# Editing a minibinder against a Hymenobacter DUF1349 protein

The target was a DUF1349 domain-containing protein from Hymenobacter.

Target sequence: MKIPPYLLPLALLTACTPDSATTASAPEAATATPTTAAKDAAPLAVPGEPCNVQFGNLTFTRSLNGAAQHATVDKGVLTLRAEAKSDNFNDPDGKLTNQSAPVLLTQVDNTKPFTLTARVAPQFLETYDAGVLYVYLRPDWWQKFCFERDERARTRVVSVRTIGTSDDNDHDLVTAKQVYLKISSDAKTIGFYHSLDGKQWELARLYKNDYPATIWLGLSSQAPVGNGMSTRFDNCTLTQTSIADFRLGQ

Starting binder sequence: DPEFLTDEEYEARQERMGERTLDRRAQFLAEHGLDESYLDDPANKQRFRREFIDYLSEKRDNGEYDYD

Co-folded model of the target and the binder:
């Protein structure tokens, strides 16, 4: 008998630090960077399509790129499939924008603290396959926190912040099949953390929280290179509380 | 656990895939007249990722990879 097949592969985004400089109040022909517009925000459109995916005590109410149709929940496990060539990345040089990753989103009041934690187990079938947690506002303003197979076939934690263009950072290698990822905010700071056991946390990145009062948090998969993959999520919790120590992650 | 693999079966698959990934990475660099030092510059690393995604996708679309 043939050995059961496994499938395919990943890609992630190049990153660049977004320009923090404020553009002139009357830009000539070019639109100001999304960073400037988003900080002074007009009312924002609700992302994606409506859905109703229940997962433990969370309900995902928005679906990007067909995520709700590719998600199943069974016995406390959410499985989310990413189709071939799916990713979210706004290339720093403006030549490529890929906004095709499936994302399940739940609304959060960003005037209060929040903490999202999940254990993430991607299939890792190809380069840049990943399972992902999101902070999301709109296609040109979001952050993702990934458990990802890199271009040297190592599995690691990766962060991407997008404010107009994407800023990509590689973090610690994690050789286990699964890892806990955490995003926590005290309304002024956002921290990204990972853990093998859900008890001792490693800091990946700290950010200033400049998002508006209403944002979304989410779960996602990506398969930028291959023919698709799935990520399994469990032990997912969302609270409107923060961690106590943003250096320790707890 | 992914797909009924034991930990040992999972690790073996990841090792096989790793060998293929490293071969394709070396092949890409050689075809472009580059070596590993090219990736020490962060600006080159960003360009590499974009081009490497395209390279791997083309190889896969053409049936030149088989990750099992």
């Amino acid at each position: 008998m043939k050995i059961p097949p496994y499938l395919l592969p990943l890609a992630l985004l190049t990153a660049c630090t977004p320009d923090s400089a404020t553009t002139a109040s009357a830009p000539e022909a070019a639109t100001a960077t999304p960073t400037t517009a988003a900080k002074d925000a007009a009312p924002l459109a609700v992302p994606g399509e409506p859905c109703n995916v229940q997962f433990g005590n969370l309900t995902f109410t928005r679906s990007l790129n067909g995520a709700a149709q590719h998600a199943t929940v069974d016995k406390g496990v959410l499985t989310l499939r990413a189709e071939a060539k799916s990713d979210n990345f706004n290339d720093p040089d403006g030549k490529l924008t890929n906004q095709s990753a499936p994302v399940l989103l739940t609304q959060v009041d960003n005037t209060k603290p929040f903490t999202l934690t999940a254990r993430v187990a991607p299939q890792f079938l190809e380069t840049y396959d990943a399972g992902v947690l999101y902070v999301y506002l709109r296609p040109d303003w979001w952050q993702k926190f990934c458990f990802e197979r890199d271009e040297r076939a190592r599995t690691r934690v990766v962060s991407v912040r997008t404010i107009g263009t994407s800023d990509d950072n590689d973090h610690d290698l994690v050789t286990a099949k699964q890892v806990y990822l955490k995003i926590s905010s005290d309304a002024k700071t956002i921290g990204f953390y990972h853990s093998l056991d859900g008890k001792q946390w490693e800091l990946a990145r700290l950010y200033k929280n400049d998002y508006p009062a209403t944002i979304w948090l989410g779960l996602s998969s990506q398969a930028p290179v291959g023919n698709g993959m799935s990520t399994r999520f469990d032990n997912c919790t969302l609270t409107q509380t923060s961690i106590a120590d943003f250096r320790l992650g707890q | 656990d992914p797909e009924f693999l034991t930990d040992e079966e999972y690790e073996a698959r990841q090792e096989r895939m790793g060998e293929r990934t490293l071969d394709r990475r070396a092949q890409f660099l050689a075809e472009h007249g580059l070596d590993e030092s090219y990736l020490d510059d962060p600006a080159n690393k960003q360009r590499f990722r974009r081009e490497f995604i395209d390279y791997l996708s083309e190889k896969r679309d053409n049936g030149e990879y088989d990750y099992d």

Every structure and binding outcome described here was computed rather than measured.

## Step 1: K45Q and I53D

The starting binder was the first parent, the best design so far on which edits were made. In its third helix, K45 formed a salt bridge with target D170, and I53 rested against target Y128 and V225. According to the model, K45Q with I53D likely diminished binding greatly, and the parent was kept.

The variant could not be placed reliably on the target. Losing a charge pair and putting a carboxylate against a nonpolar patch were both plausible costs, but their shares could not be separated.

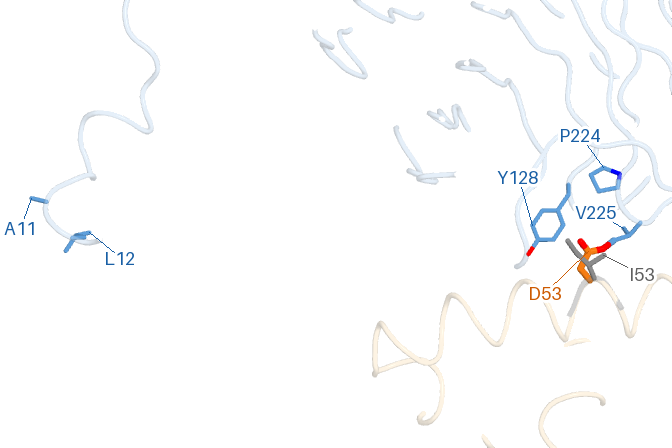
The I53D edit, with the old side chain in gray, the new one in orange, and target residues including Y128, P224 and V225 in blue. Here and below, any dashes link polar atoms that lie close in one sampled model; only those that persist from model to model count as bonds in the text.

## Step 2: P2V

Binder P2, in the opening loop, only grazed target K177. Set against the parent, P2V was predicted to be equivalent and was not kept. Valine touched target Q123 and L125, and its backbone hydrogen-bonded to Q123. Contacts so near a chain end may have been too mobile to matter.

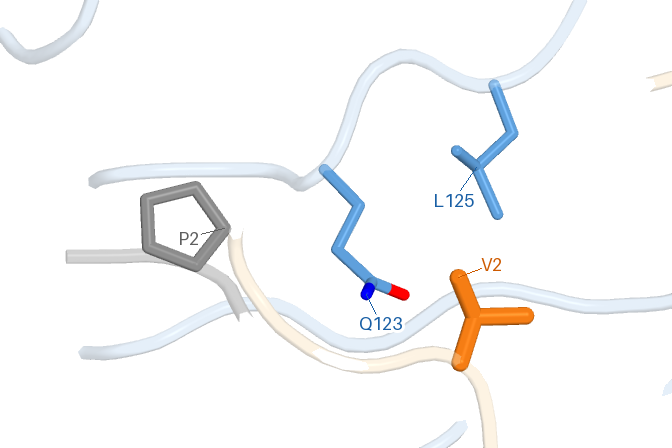
The P2V edit beside target Q123 and L125, with the old binder laid onto the new pose.

## Step 3: Y10W

Y10, in the binder's first helix, lay against target K177. One would have expected the Y10W variant to bind about as tightly as the parent, which stayed in place.

Tryptophan still met K177, but the binder shifted. Binder M17 and T21 lost their hydrogen bonds to target R149, while binder Q14 gained one and M17 reached target E126. These changes may have cancelled out.

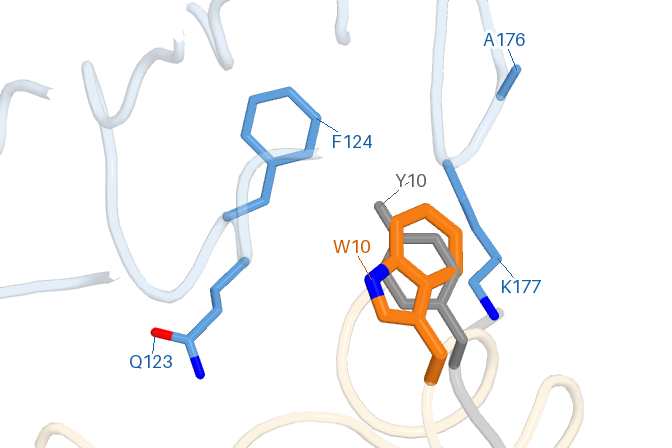
The Y10W edit with target Q123, F124, A176 and K177.

## Step 4: R49T

Binder R49, in the third helix, paired with target D87 and leaned on target Y128. R49T was expected to weaken binding and was dropped. Threonine kept the Y128 contact but lost the salt bridge, suggesting that this acidic neighborhood suited a long, positively charged side chain.

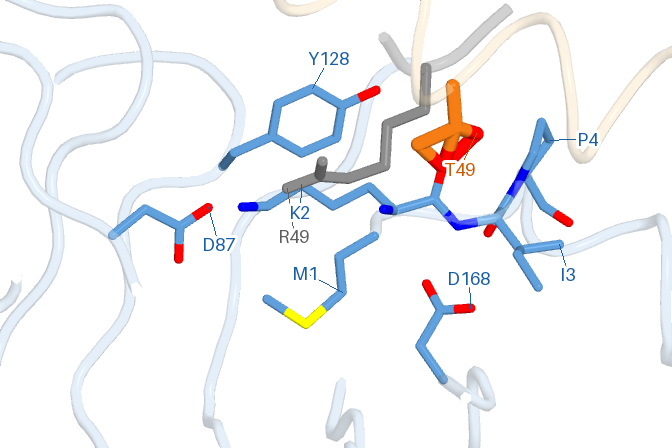
The R49T edit with target residues including D87, Y128 and D168.

## Step 5: L22G and R47M

Binder L22, in the first helix, touched target R152, while binder R47, in the third, had no lasting partner on the target. The model suggested that L22G with R47M had little effect on binding, and neither was retained.

Neither new residue made a steady contact. The binder shifted, however, bringing its E36 backbone and D40 side chain to target R152, which perhaps offset the lost leucine.

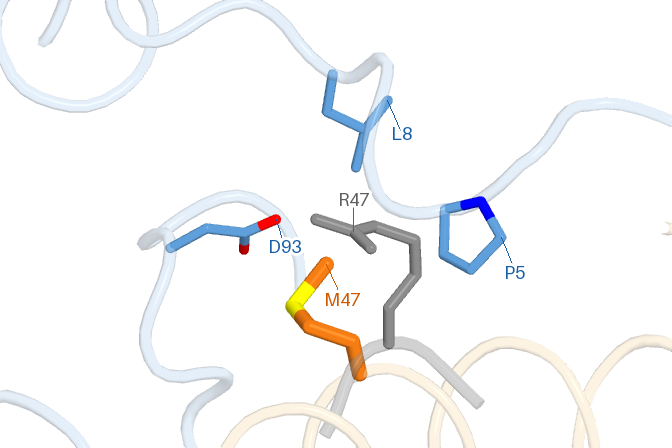
The R47M edit with target P5, L8 and D93.

## Step 6: M17Q and R49F

Binder M17, in the first helix, nestled against target L125 and R149 and made a backbone hydrogen bond to the latter. Binder R49 engaged target D87 and Y128. Relative to the parent, M17Q with R49F was computed to be worse and was discarded.

No dependable pose emerged. Phenylalanine, like threonine earlier, removed the charge at position 49, and glutamine made a nonpolar contact more polar. Either could have contributed.

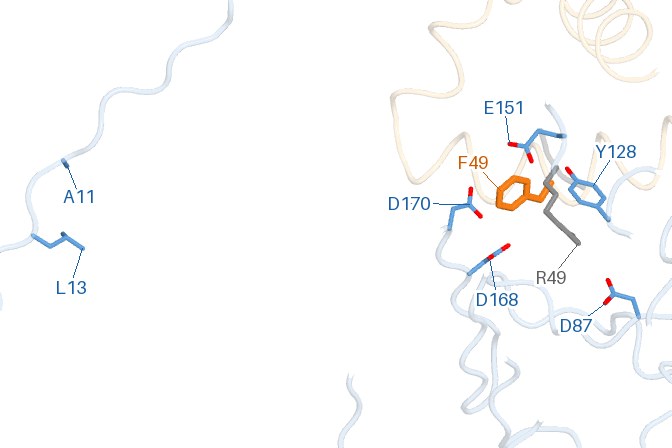
The R49F edit with target residues including D87, Y128, E151, D168 and D170.

## Step 7: L5S

L5, in the binder's opening loop, brushed target K177. One would have expected the L5S variant to hold the target about as well as the parent, so leucine stayed.

Serine found no steady partner, although a shift let binder Q14 hydrogen-bond to target R149 and the backbone of target F124. The leucine probably contributed little.

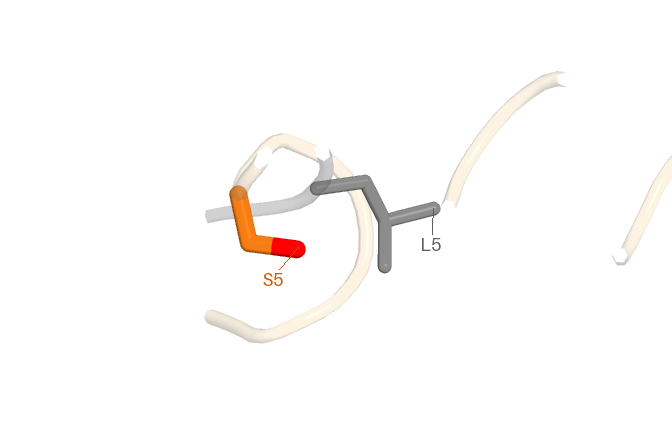
The L5S edit, with no target residue near enough to be drawn.

## Step 8: L5M and F52I

Binder L5 lay at the fringe of target K177, and binder F52, in the third helix, rested on target E151. Together, L5M and F52I were expected to weaken binding, and both were rejected.

The methionine's backbone hydrogen-bonded to K177, and isoleucine met target Y128 instead of E151. Binder D40, R49 and Y65 gained contacts with target R152, F89 and E126, respectively. These gains did not explain the decline. Losing the aromatic ring might have, but F52I was never tested alone.

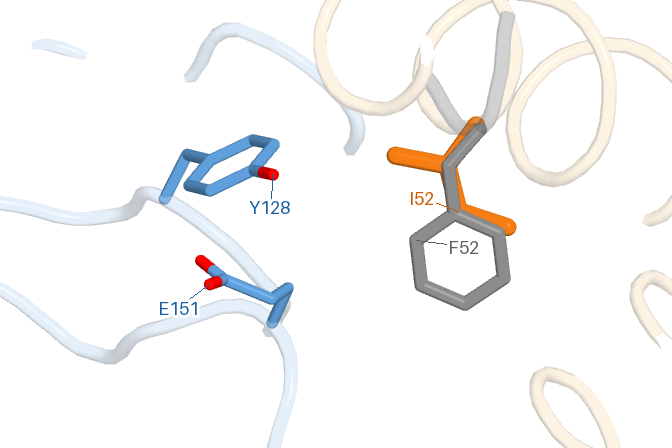
The F52I edit with target Y128 and E151.

## Step 9: R25L

Binder R25, in the first helix, sat against target R152, another arginine. By the model's account, R25L likely enhanced binding greatly, and this variant became the parent.

Leucine made only glancing contact with target E151 and R152, so the benefit probably came from relieving repulsion between positive charges. It appeared even though binder K45 now lay near the like charges of target R152 and R156.

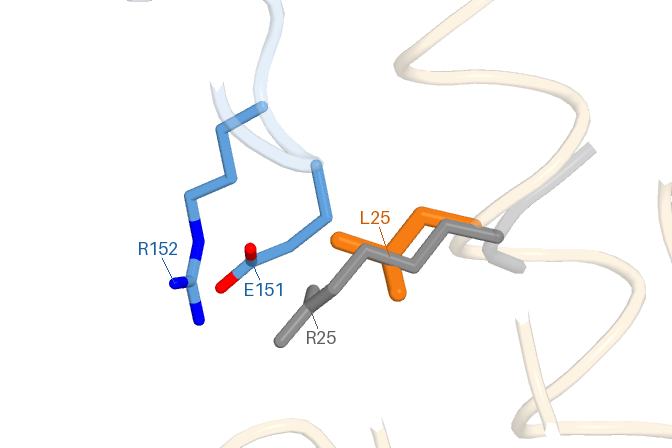
The R25L edit with target E151 and R152.

## Step 10: Y67M

In this parent, Y67 in the binder's tail hydrogen-bonded to target N227. The computed comparison put Y67M level with the parent, and tyrosine remained. Methionine settled against target E126 and V225, apparently an even trade of a hydrogen bond for packing.

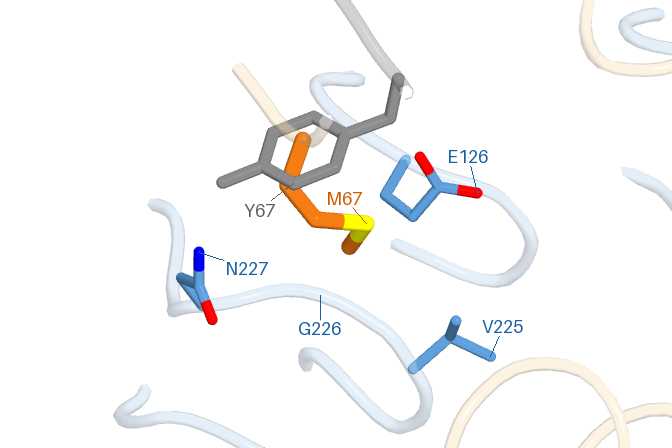
The Y67M edit with target E126, V225, G226 and N227.

## Step 11: Y10W and S57H

Binder Y10 lay against target K177, while binder S57, in the third helix, scarcely reached target K85, P224 and V225. One would have expected the variant with Y10W and S57H to bind more tightly than the parent, and both edits were carried forward.

Tryptophan stayed on K177, and histidine pressed against K85 and hydrogen-bonded to the P224 backbone. Binder Y67 replaced binder I53 on target V225, and binder K45 no longer crowded target R152. Since Y10W alone had been neutral, histidine's longer reach was an appealing explanation, but that test used a different parent and S57H was never isolated.

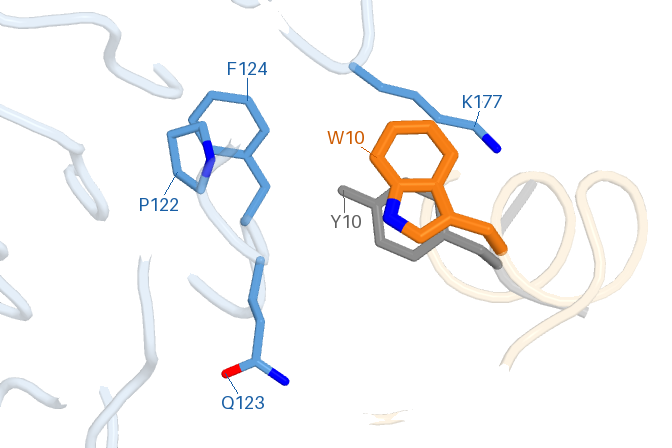
The Y10W edit with target P122, Q123, F124 and K177.

## Step 12: R60N

Binder R60, in the third helix, hydrogen-bonded to target N227 and the backbone of target V225 and G226. R60N was expected to leave binding much as it was and was not adopted.

Asparagine only skimmed V225, while binder Y67 moved from V225 to N227. The lost hydrogen bonds may have been worth little, as often happens where water can replace them.

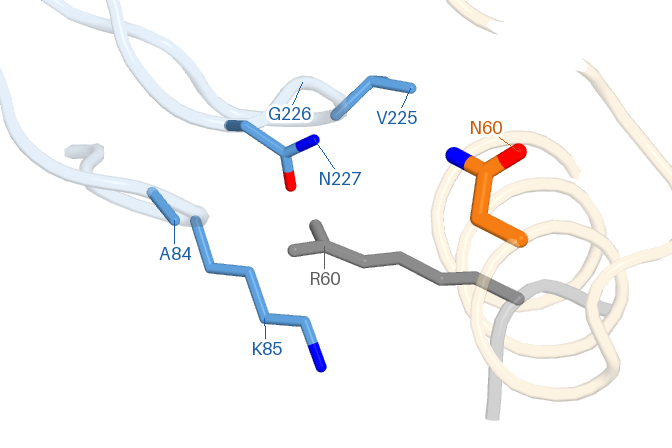
The R60N edit with target residues including V225, G226 and N227.

## Step 13: Q46T and I53M

In the binder's third helix, Q46 touched target F89 and D168 and hydrogen-bonded to the target backbone at S166 and D168. Binder I53 lay on target Y128. The model indicated that Q46T with I53M likely made little difference to binding, so the parent stood.

Threonine met target F89 and P92 and hydrogen-bonded to D168, while methionine spanned target Y128 and V225. Elsewhere, binder D40 gained a salt bridge to target R152, but binder T21 and Y67 lost contacts. Gains and losses seemed to balance.

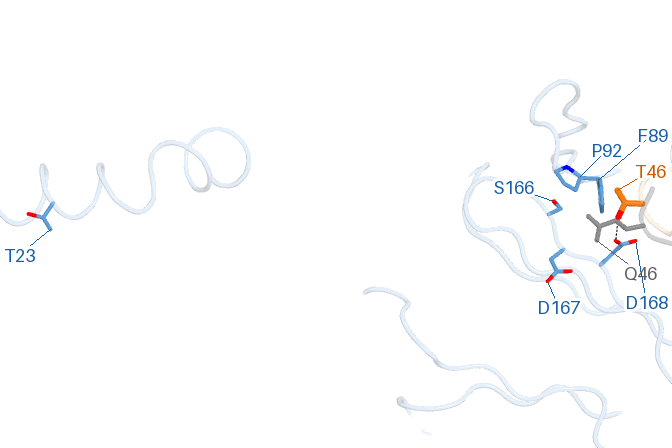
The Q46T edit with target residues including F89, P92, S166 and D168.

## Step 14: W10E

Binder W10 rested on target K177. Against the parent, W10E was predicted to be worse and was set aside.

Although opposite in charge to the lysine, glutamate made no stable contact. Binder D7 also lost its salt bridge to K177, and binder M17 and T21 lost their hydrogen bonds to target R149. An aromatic ring here, whether tyrosine or tryptophan, probably helped seat the first helix.

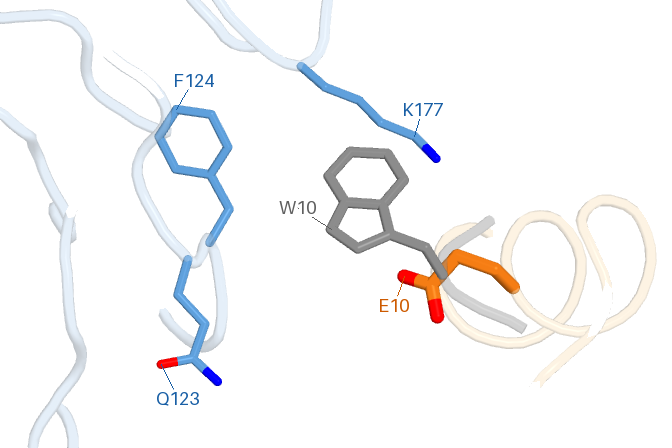
The W10E edit with target Q123, F124 and K177.

## Step 15: M17L

Binder M17 touched target L125, and its backbone hydrogen-bonded to target R149. M17L was expected to improve binding, and the variant became the parent.

Leucine preserved both contacts, and binder W10 now also reached target Q123 and F124. Binder R20 took over from binder R24 in pairing with target E126, while binder T21 lost contact with target E151. The less flexible leucine may have settled the helix more snugly.

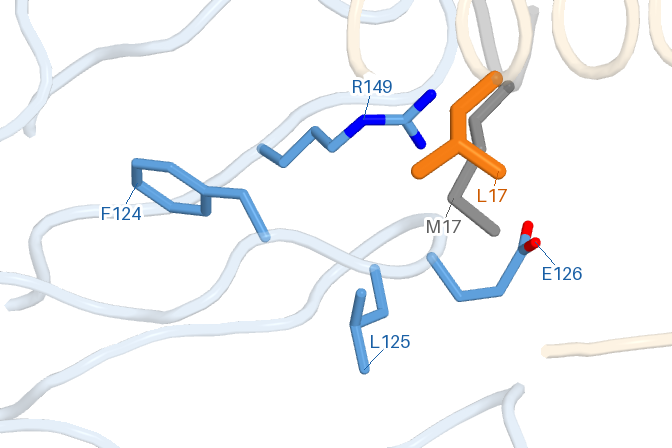
The M17L edit with target F124, L125, E126 and R149.

## The resulting design and what the target favored

The best design combined Y10W, M17L, R25L and S57H. It was predicted to bind far better than the starting binder, with a confidently modelled interface.

Final binder sequence: DPEFLTDEEWEARQERLGERTLDRLAQFLAEHGLDESYLDDPANKQRFRREFIDYLHEKRDNGEYDYD

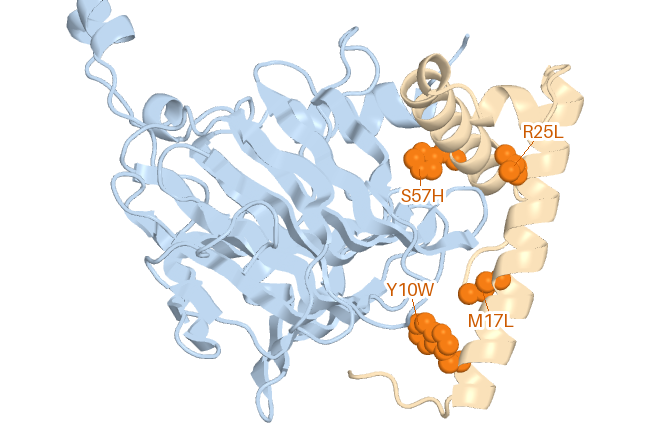
The whole final complex, with the target in pale blue, the binder in pale orange and side chains that differ from the start as orange spheres.

The predictions favored an interface carried mainly by the binder's first and third helices. In the first, they favored an aromatic residue at position 10 against target K177, leucine at 17 against target L125, and above all an uncharged leucine in place of arginine at 25, beside target R152.

In the third helix, they favored arginine at 49, near target Y128 and its acidic neighbors. Paired edits gave less certain support for lysine at 45, phenylalanine at 52, a nonpolar residue at 53 and histidine at 57. Single edits in the terminal loops and at 60 changed little. The predictions argued against a positive charge at 25, an acid at 10 or the loss of arginine at 49, and more tentatively against polar replacements at 17 and 53.